# A nanobody against a Roseateles DUF1488 domain-containing protein

Target sequence: MRLFKSVDFRHECRVSASATGLAKACVDFSASGALLVWIATVNRSEQVFELEGSTYRADDESEREAVIRAVSMAIDTAIAAA

Starting nanobody: QVQLVESGGGLVQAGGSLRLSCAASGFTFSGVYMHWYRQAPGKEREWVAAINWGDDITHYADSVKGRFTISRDNAKNTVYLQMNSLKPEDTAVYYCNVVQLKPGAGDQNYWGQGTQVTVSS

Co-folded model of the target and the binder:
Amino acid sequence: MRLFKSVDFRHECRVSASATGLAKACVDFSASGALLVWIATVNRSEQVFELEGSTYRADDESEREAVIRAVSMAIDTAIAAA
Amino acid sequence: QVQLVESGGGLVQAGGSLRLSCAASGFTFSGVYMHWYRQAPGKEREWVAAINWGDDITHYADSVKGRFTISRDNAKNTVYLQMNSLKPEDTAVYYCNVVQLKPGAGDQNYWGQGTQVTVSS
């Protein structure tokens, strides 16, 4: 059984002048050393979608900081692709 | 196919500067985040900096803030890392990275081959 940690946060999306707004992210993640593997459920403007990915945290980043950074960027990327 | 090619690494004295370049091809450069990571000998890879497609939003690891500047030239499909006030602990292979999201497949990480930076004391 794999143990997951969670982080919830709000992200102000700044994809373009026409694609702004607030997203709420609920993230489950696990860590193996510096590698963080995460799954995020994102709620934005009544839309709900899932993202998944990974990042390496910086030595001076907490796991929470690294997850927030990675998921925030993934949200912006996903909205730009839509 | 996505390709990332880093250049600009080398040997430099502490306090010196280097500018790294990452030439990108095989995807739409605008509309994504580009990253620099590094891996020092005997250590795990770590995140260093990121820039969005407009180059007006940048992010840095605390250990490099004020010393490193990430930038991009979308017309040349190139990302840069200006490294100033270099320290021996900055010695690492530096990697360029992009993440593309594909529907149904999750994120796709693409890495360059890396460029060696060695900072002597």
């Amino acid at each position: 059984m794999r143990l997951f940690k969670s982080v919830d946060f709000r992200h102000e999306c700044r994809v373009s002048a026409s694609a702004t707004g607030l997203a709420k992210a609920c993230v489950d993640f696990s860590a193996s050393g510096a590698l963080l593997v995460w799954i995020a459920t994102v709620n934005r403007s009544e839309q709900v979608f899932e993202l998944e990915g990974s990042t390496y945290r910086a030595d001076d980043e907490s796991e929470r900081e690294a997850v927030i950074r990675a998921v925030s960027m993934a949200i912006d990327t996903a909205i730009a692709a839509a | 196919q996505v390709q990332l090619v880093e250049s600009g690494g080398g040997l430099v004295q502490a306090g010196g500067s280097l500018r790294l370049s990452c030439a990108a091809s095989g995807f739409t450069f605008s509309g994504v985040y580009m990253h620099w990571y590094r891996q020092a000998p005997g250590k795990e890879r770590e995140w260093v900096a990121a820039i969005n497609w407009g180059d007006d939003i940048t992010h840095y690891a605390d250990s490099v803030k004020g010393r490193f500047t990430i930038s991009r030239d979308n017309a040349k499909n190139t990302v840069y890392l200006q490294m100033n006030s270099l320290k021996p602990e900055d010695t690492a292979v530096y990697y360029c990275n992009v993440v593309q999201l594909k529907p149904g497949a999750g994120d796709q990480n693409y890495w360059g081959q890396g460029t060696q930076v060695t900072v002597s004391s």

The target is a DUF1488 domain-containing protein from Roseateles, possibly a single domain of it. The nanobody's CDRs start out against a target helix (M73, D76, T77, A78) and a strand (G53, S54), while its framework covers target T55, Y56 and the loop around D59.

All structures and binding outcomes here are computed predictions, not measurements. Numbering is sequential along each chain, with no antibody scheme. Each round mutates the incumbent, the best nanobody so far, and residues are the binder's unless marked as the target's.

## CDR1 on the helix, CDR3 beside the strand

Round 1 pairs G to A at position 31 with Y to F at position 33, and is predicted to compromise affinity severely. In the incumbent, G31 grazes target T77 and A80, while Y33 rests on target M73 and D76, hydrogen bonding to the latter. The mutations add a methyl and remove a hydroxyl, but the variant has no reliable pose to show which matters.

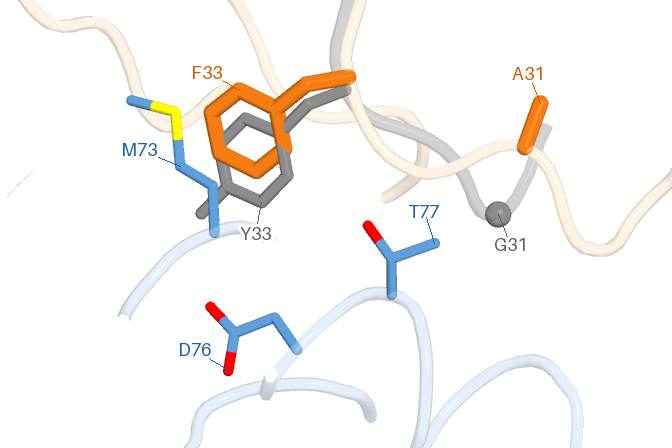
Y to F at position 33 and G to A at position 31, overlaid on the incumbent's pose near target M73, D76 and T77, with old side chains gray, new ones orange and target residues blue. Only one of the repeated predictions is pictured each time, with dashes for its possible hydrogen bonds; the text counts only contacts that most of the models share.

As for round 2, D to Y at position 107, the binder ends up with much worse predicted binding. D107 lies against target G53 and hydrogen bonds to the backbone of target S54. Tyrosine may fit poorly in this version of the loop, though the variant cannot be placed well enough to tell why.

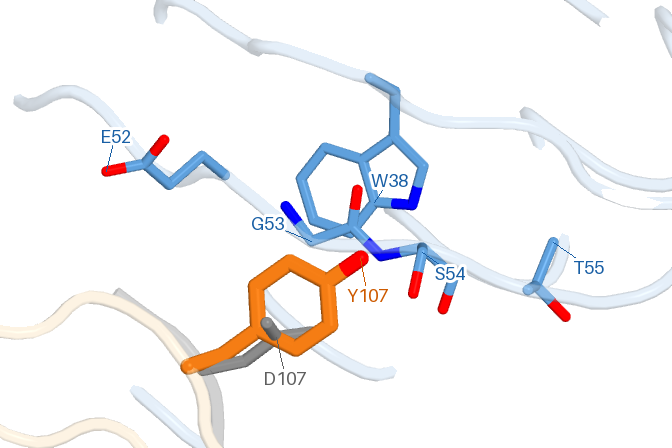
D to Y at position 107, overlaid on the incumbent's pose near target W38, G53 and S54.

Round 3, G to S at position 31, gives predicted binding on par with the incumbent, which stays. Serine only brushes target T77, and Y33 loses its packing and hydrogen bond with target D76. That bond therefore looks dispensable, and its loss is a weak explanation for round 1.

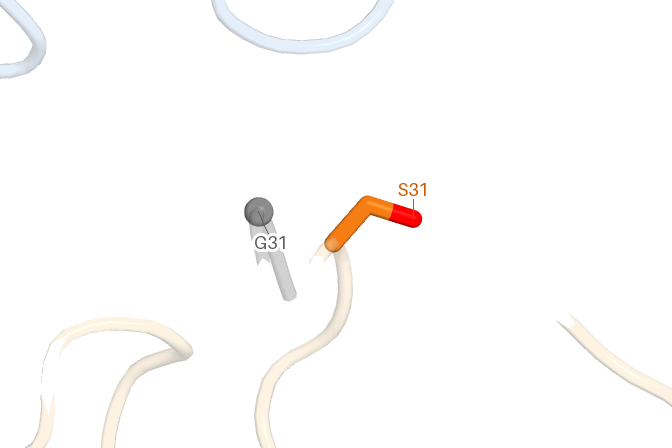
G to S at position 31, with no target residue near enough to draw.

Round 4 combines W to S at position 53 with L to R at position 101, and the modelled complex is destabilized. W53 has no persistent contact, whereas L101 sits on target T77 and A78. A charge may be unwelcome on that largely nonpolar patch, but there is no dependable pose and neither mutation is tested alone.

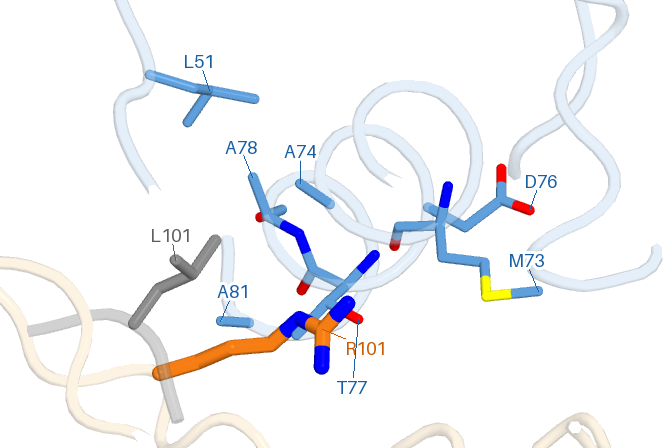
L to R at position 101, overlaid on the incumbent's pose near target A74, T77 and A78.

For round 5, N to T at position 109, the predicted effect on binding is unfavorable. N109 only skims target S54 and the variant's placement is uncertain, so the contacts do not explain the loss.

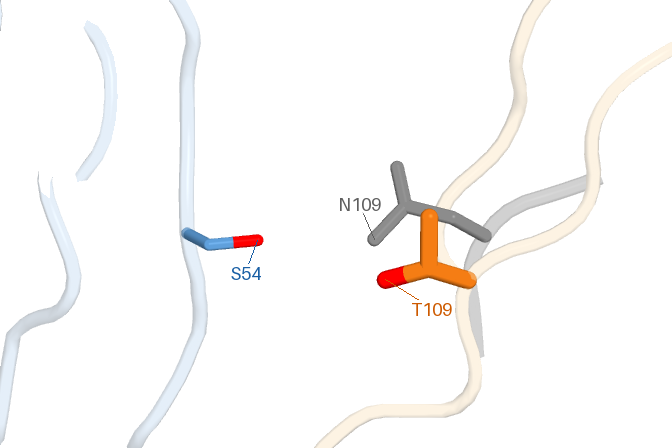
N to T at position 109, beside target S54.

Round 6 makes Y to Q at position 33, G to E at position 106 and D to R at position 107, and sharply compromises predicted affinity. No trustworthy pose emerges. Losing the ring on target M73, placing an acid near target E52 and putting a long cation by target G53 could each contribute.

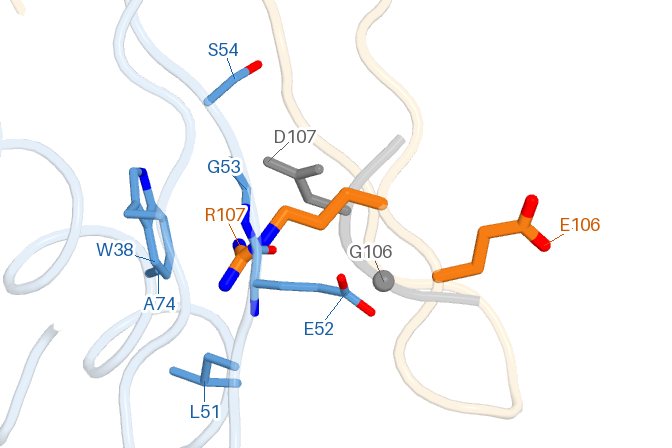
D to R at position 107 and G to E at position 106, overlaid on the incumbent's pose near target L51, E52 and G53.

With round 7's Y to F at position 33, G to H at position 106 and D to T at position 107, the binder is expected to bind far worse. The side chains that hydrogen bond to target D76 and S54 both change, and histidine adds bulk near target E52. Without a credible pose, the cause stays open.

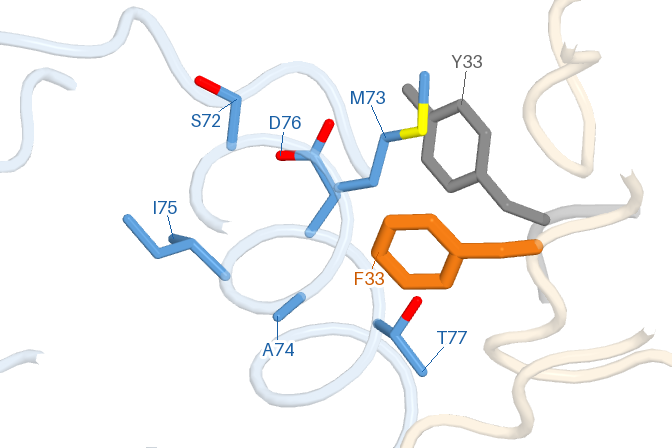
Y to F at position 33, overlaid on the incumbent's pose near target M73, D76 and T77.

## Around target E52 and M73

Round 8, A to G at position 105 with G to K at position 106, is predicted to bind far tighter than the incumbent. Previously A105 has no lasting contact and G106 hardly reaches target E52. Now G105 and D107 both form backbone-to-backbone hydrogen bonds with target E52, and K106 lies against it. Glycine may let the loop pair with the strand while lysine complements the acid. Both mutations carry forward.

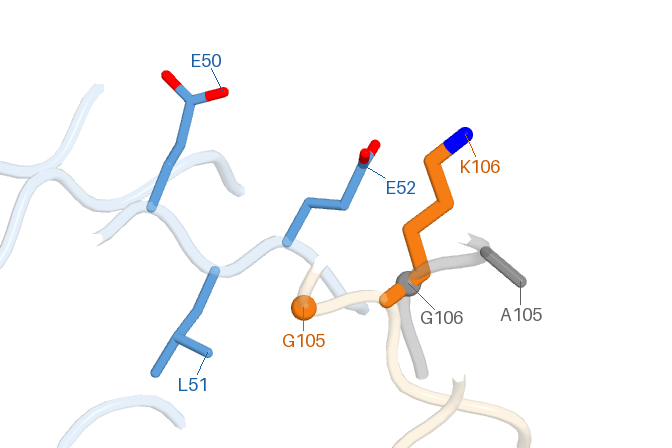
A to G at position 105 and G to K at position 106 near target E50, L51 and E52, with the old binder overlaid on the new pose.

The outcome of round 9, G to T at position 105, is a less stable predicted complex. This position's backbone bond to target E52 disappears, and new packing by L101 on target A74 and P103 on target F49 and A78 does not compensate. A branched residue probably resists the backbone shape that glycine allows.

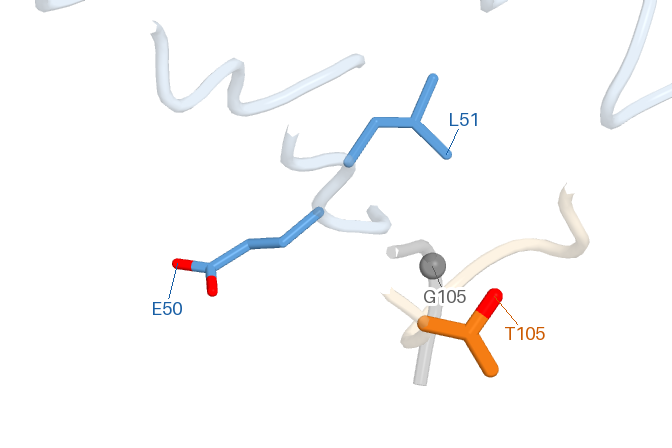
G to T at position 105, near target E50 and L51.

Round 10 brings G to K at position 31, A to L at position 50 and D to R at position 55, with a strongly unfavorable computed effect on binding. G31 and D55 are peripheral, the latter just reaching target R14, but A50 sits directly on target M73. Leucine might crowd that spot, although no reliable pose confirms it.

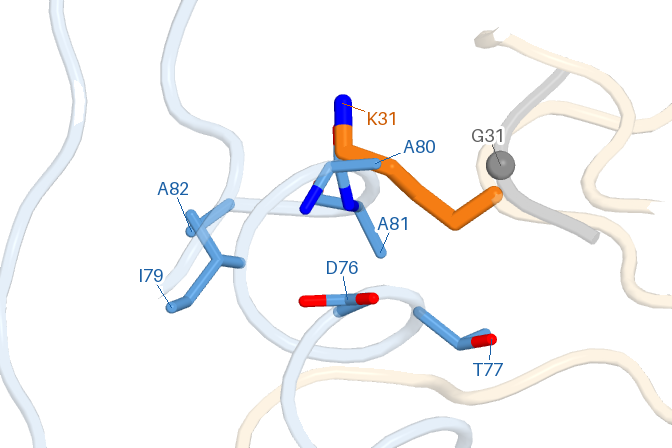
G to K at position 31, overlaid on the incumbent's pose near target D76, T77 and A80.

In round 11, the D to F mutation at position 107 greatly boosts predicted affinity and joins the incumbent. The backbone bond to target E52 survives, while the side chain trades target G53 for L51, A74 and T77. The ring plausibly fills a hydrophobic gap between strand and helix. Elsewhere, W53 meets target T77, N109 bonds to the backbone of target S54, and Y33 loses its bond to target D76.

The contrast with tyrosine in round 2 could reflect the cost of burying a hydroxyl, or the different residues then at positions 105 and 106.

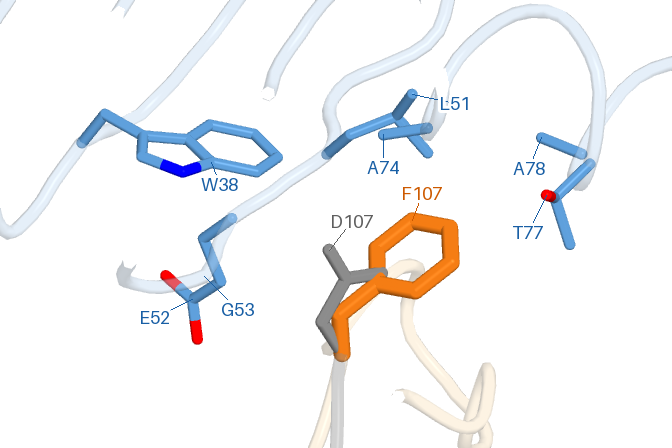
D to F at position 107, among target L51, E52, A74 and T77.

As for round 12, K to R at position 106, the binder is predicted to bind about as well as before. Either side chain rests on target E52, suggesting that both long cations serve. The incumbent keeps lysine.

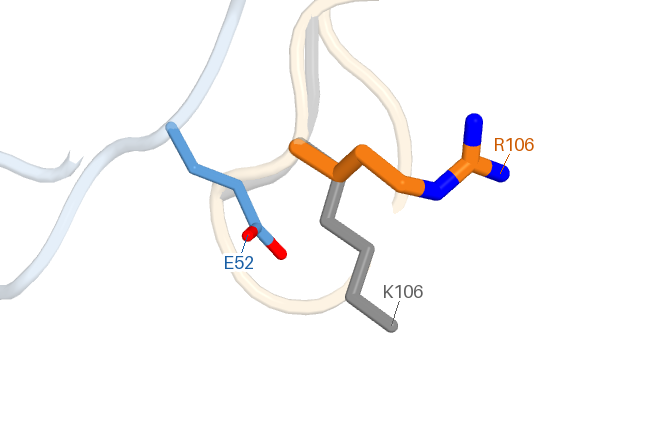
K to R at position 106, beside target E52.

## CDR2 and the helix and strand contacts

Round 13 combines D to T at position 55, V to A at position 99 and K to R at position 106, and is predicted to bind tighter. Binder T55 gains packing on target V15, position 99 still has no stable contact, and R106 stays on target E52. G31's backbone now bonds to target T77 and Y33 re-engages target D76, while W53 leaves the helix and N109 loses its bond to the target S54 backbone.

Since arginine alone is neutral, the gain probably involves position 55 or 99. All three mutations carry forward.

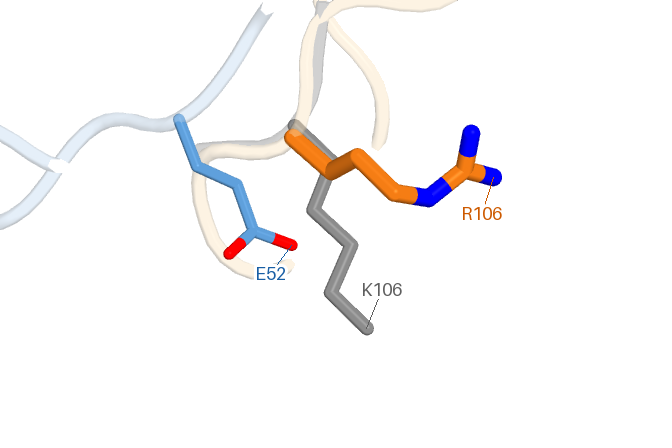
K to R at position 106, shown with target E52.

Round 14, A to L at position 50 with G to R at position 105, strongly destabilizes the modelled complex. Small residues at target M73 and E52 both become large, and no convincing pose remains. Crowding or lost backbone pairing would fit rounds 10 and 9, respectively.

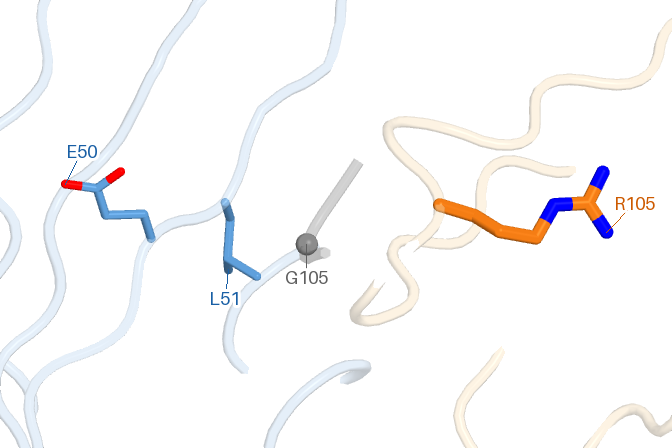
G to R at position 105, overlaid on the incumbent's pose near target E50 and L51.

For round 15, Y to F at position 33 with F to V at position 107, the expected effect on binding is unfavorable. F33 keeps target M73 but lets go of target D76. V107 retains the backbone bond to target E52, yet seems too short to reach target L51, A74 and T77. New bonds from W47 and N109 to the target backbone do not make up the difference.

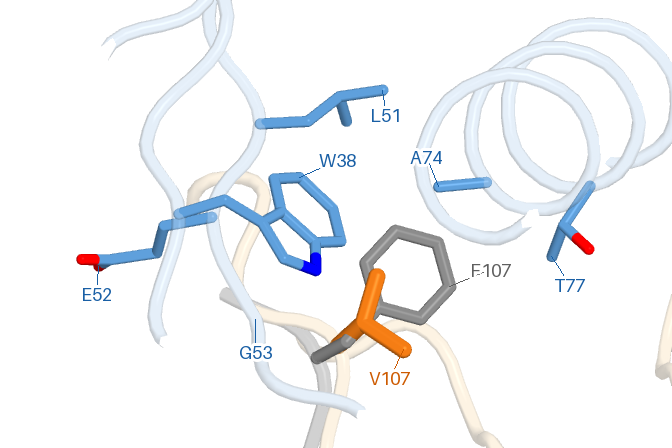
F to V at position 107, near target L51, E52, A74 and T77.

In round 16, the I to V mutation at position 57 spares predicted affinity. The shorter side chain loses its contact with target R14, which suggests that this contact contributes little. The incumbent keeps isoleucine.

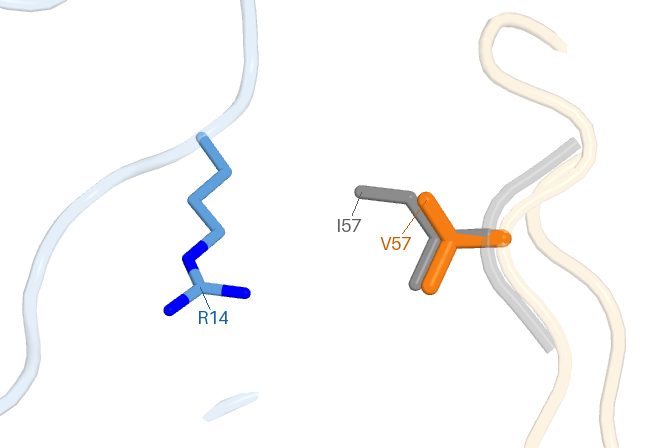
I to V at position 57, beside target R14.

With round 17's Y to K at position 33, I to V at position 57 and F to L at position 107, predicted binding ends up far worse. The variant cannot be placed reliably. Valine alone is tolerated, so suspicion falls on losing the rings against target M73 and L51.

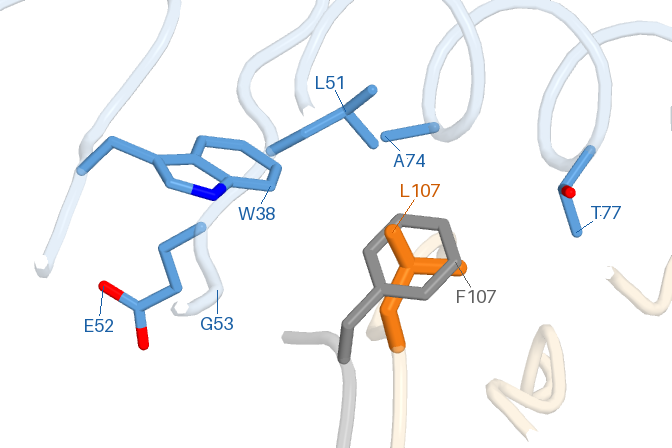
F to L at position 107, overlaid on the incumbent's pose near target L51, A74 and T77.

Round 18, G to H at position 31, Y to V at position 33 and R to K at position 106, is predicted to bind far more loosely than the incumbent. The pose shifts and all the mutated positions disengage, while H35 loses target M73 and F107 loses target L51. Lysine serves well earlier, making the CDR1 mutations the likelier cause.

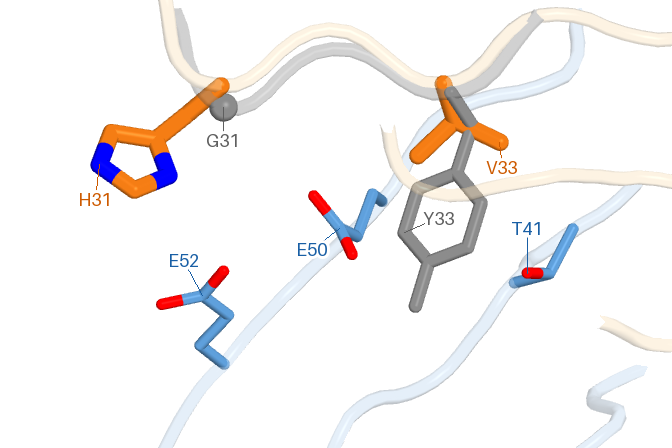
Y to V at position 33 and G to H at position 31, with target T41, E50 and E52 drawn and the old binder overlaid on the new pose.

## The whole interface

The best design is the round 13 incumbent, predicted to bind far better than the start. It carries T55, A99, G105, R106 and F107.

Final sequence: QVQLVESGGGLVQAGGSLRLSCAASGFTFSGVYMHWYRQAPGKEREWVAAINWGTDITHYADSVKGRFTISRDNAKNTVYLQMNSLKPEDTAVYYCNVAQLKPGGRFQNYWGQGTQVTVSS

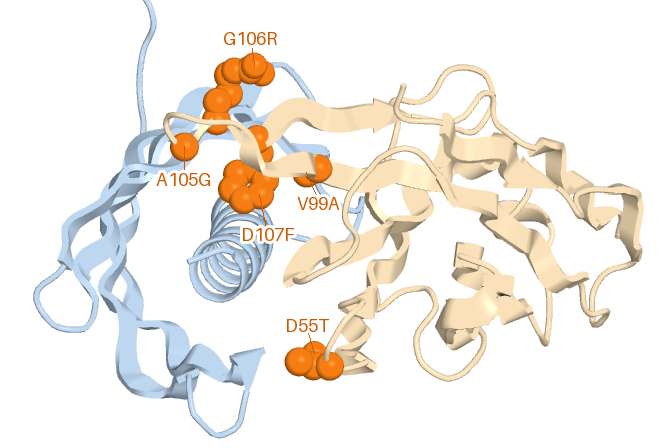
The final complex, with the target pale blue, the binder pale orange and side chains that differ from the start as orange spheres.

The predictions favor a CDR3 that pairs its backbone with target E52: glycine at 105, lysine or arginine at 106, and phenylalanine at 107 reaching target L51, A74 and T77. On the helix, they favor keeping Y33, H35, a small A50 and H59 around target M73, with L101 on target A78. Position 31 tolerates serine and position 57 valine, while threonine at 55 adds contact with target V15. The framework contacts with target Y56, D59 and D60 persist, but no mutation tests them.

The predictions argue against threonine at 105 or 109, and against tyrosine at 107 in the starting loop. Replacing Y33 or F107, enlarging A50 and putting arginine at 101 also look risky, though that evidence comes only from combined mutations.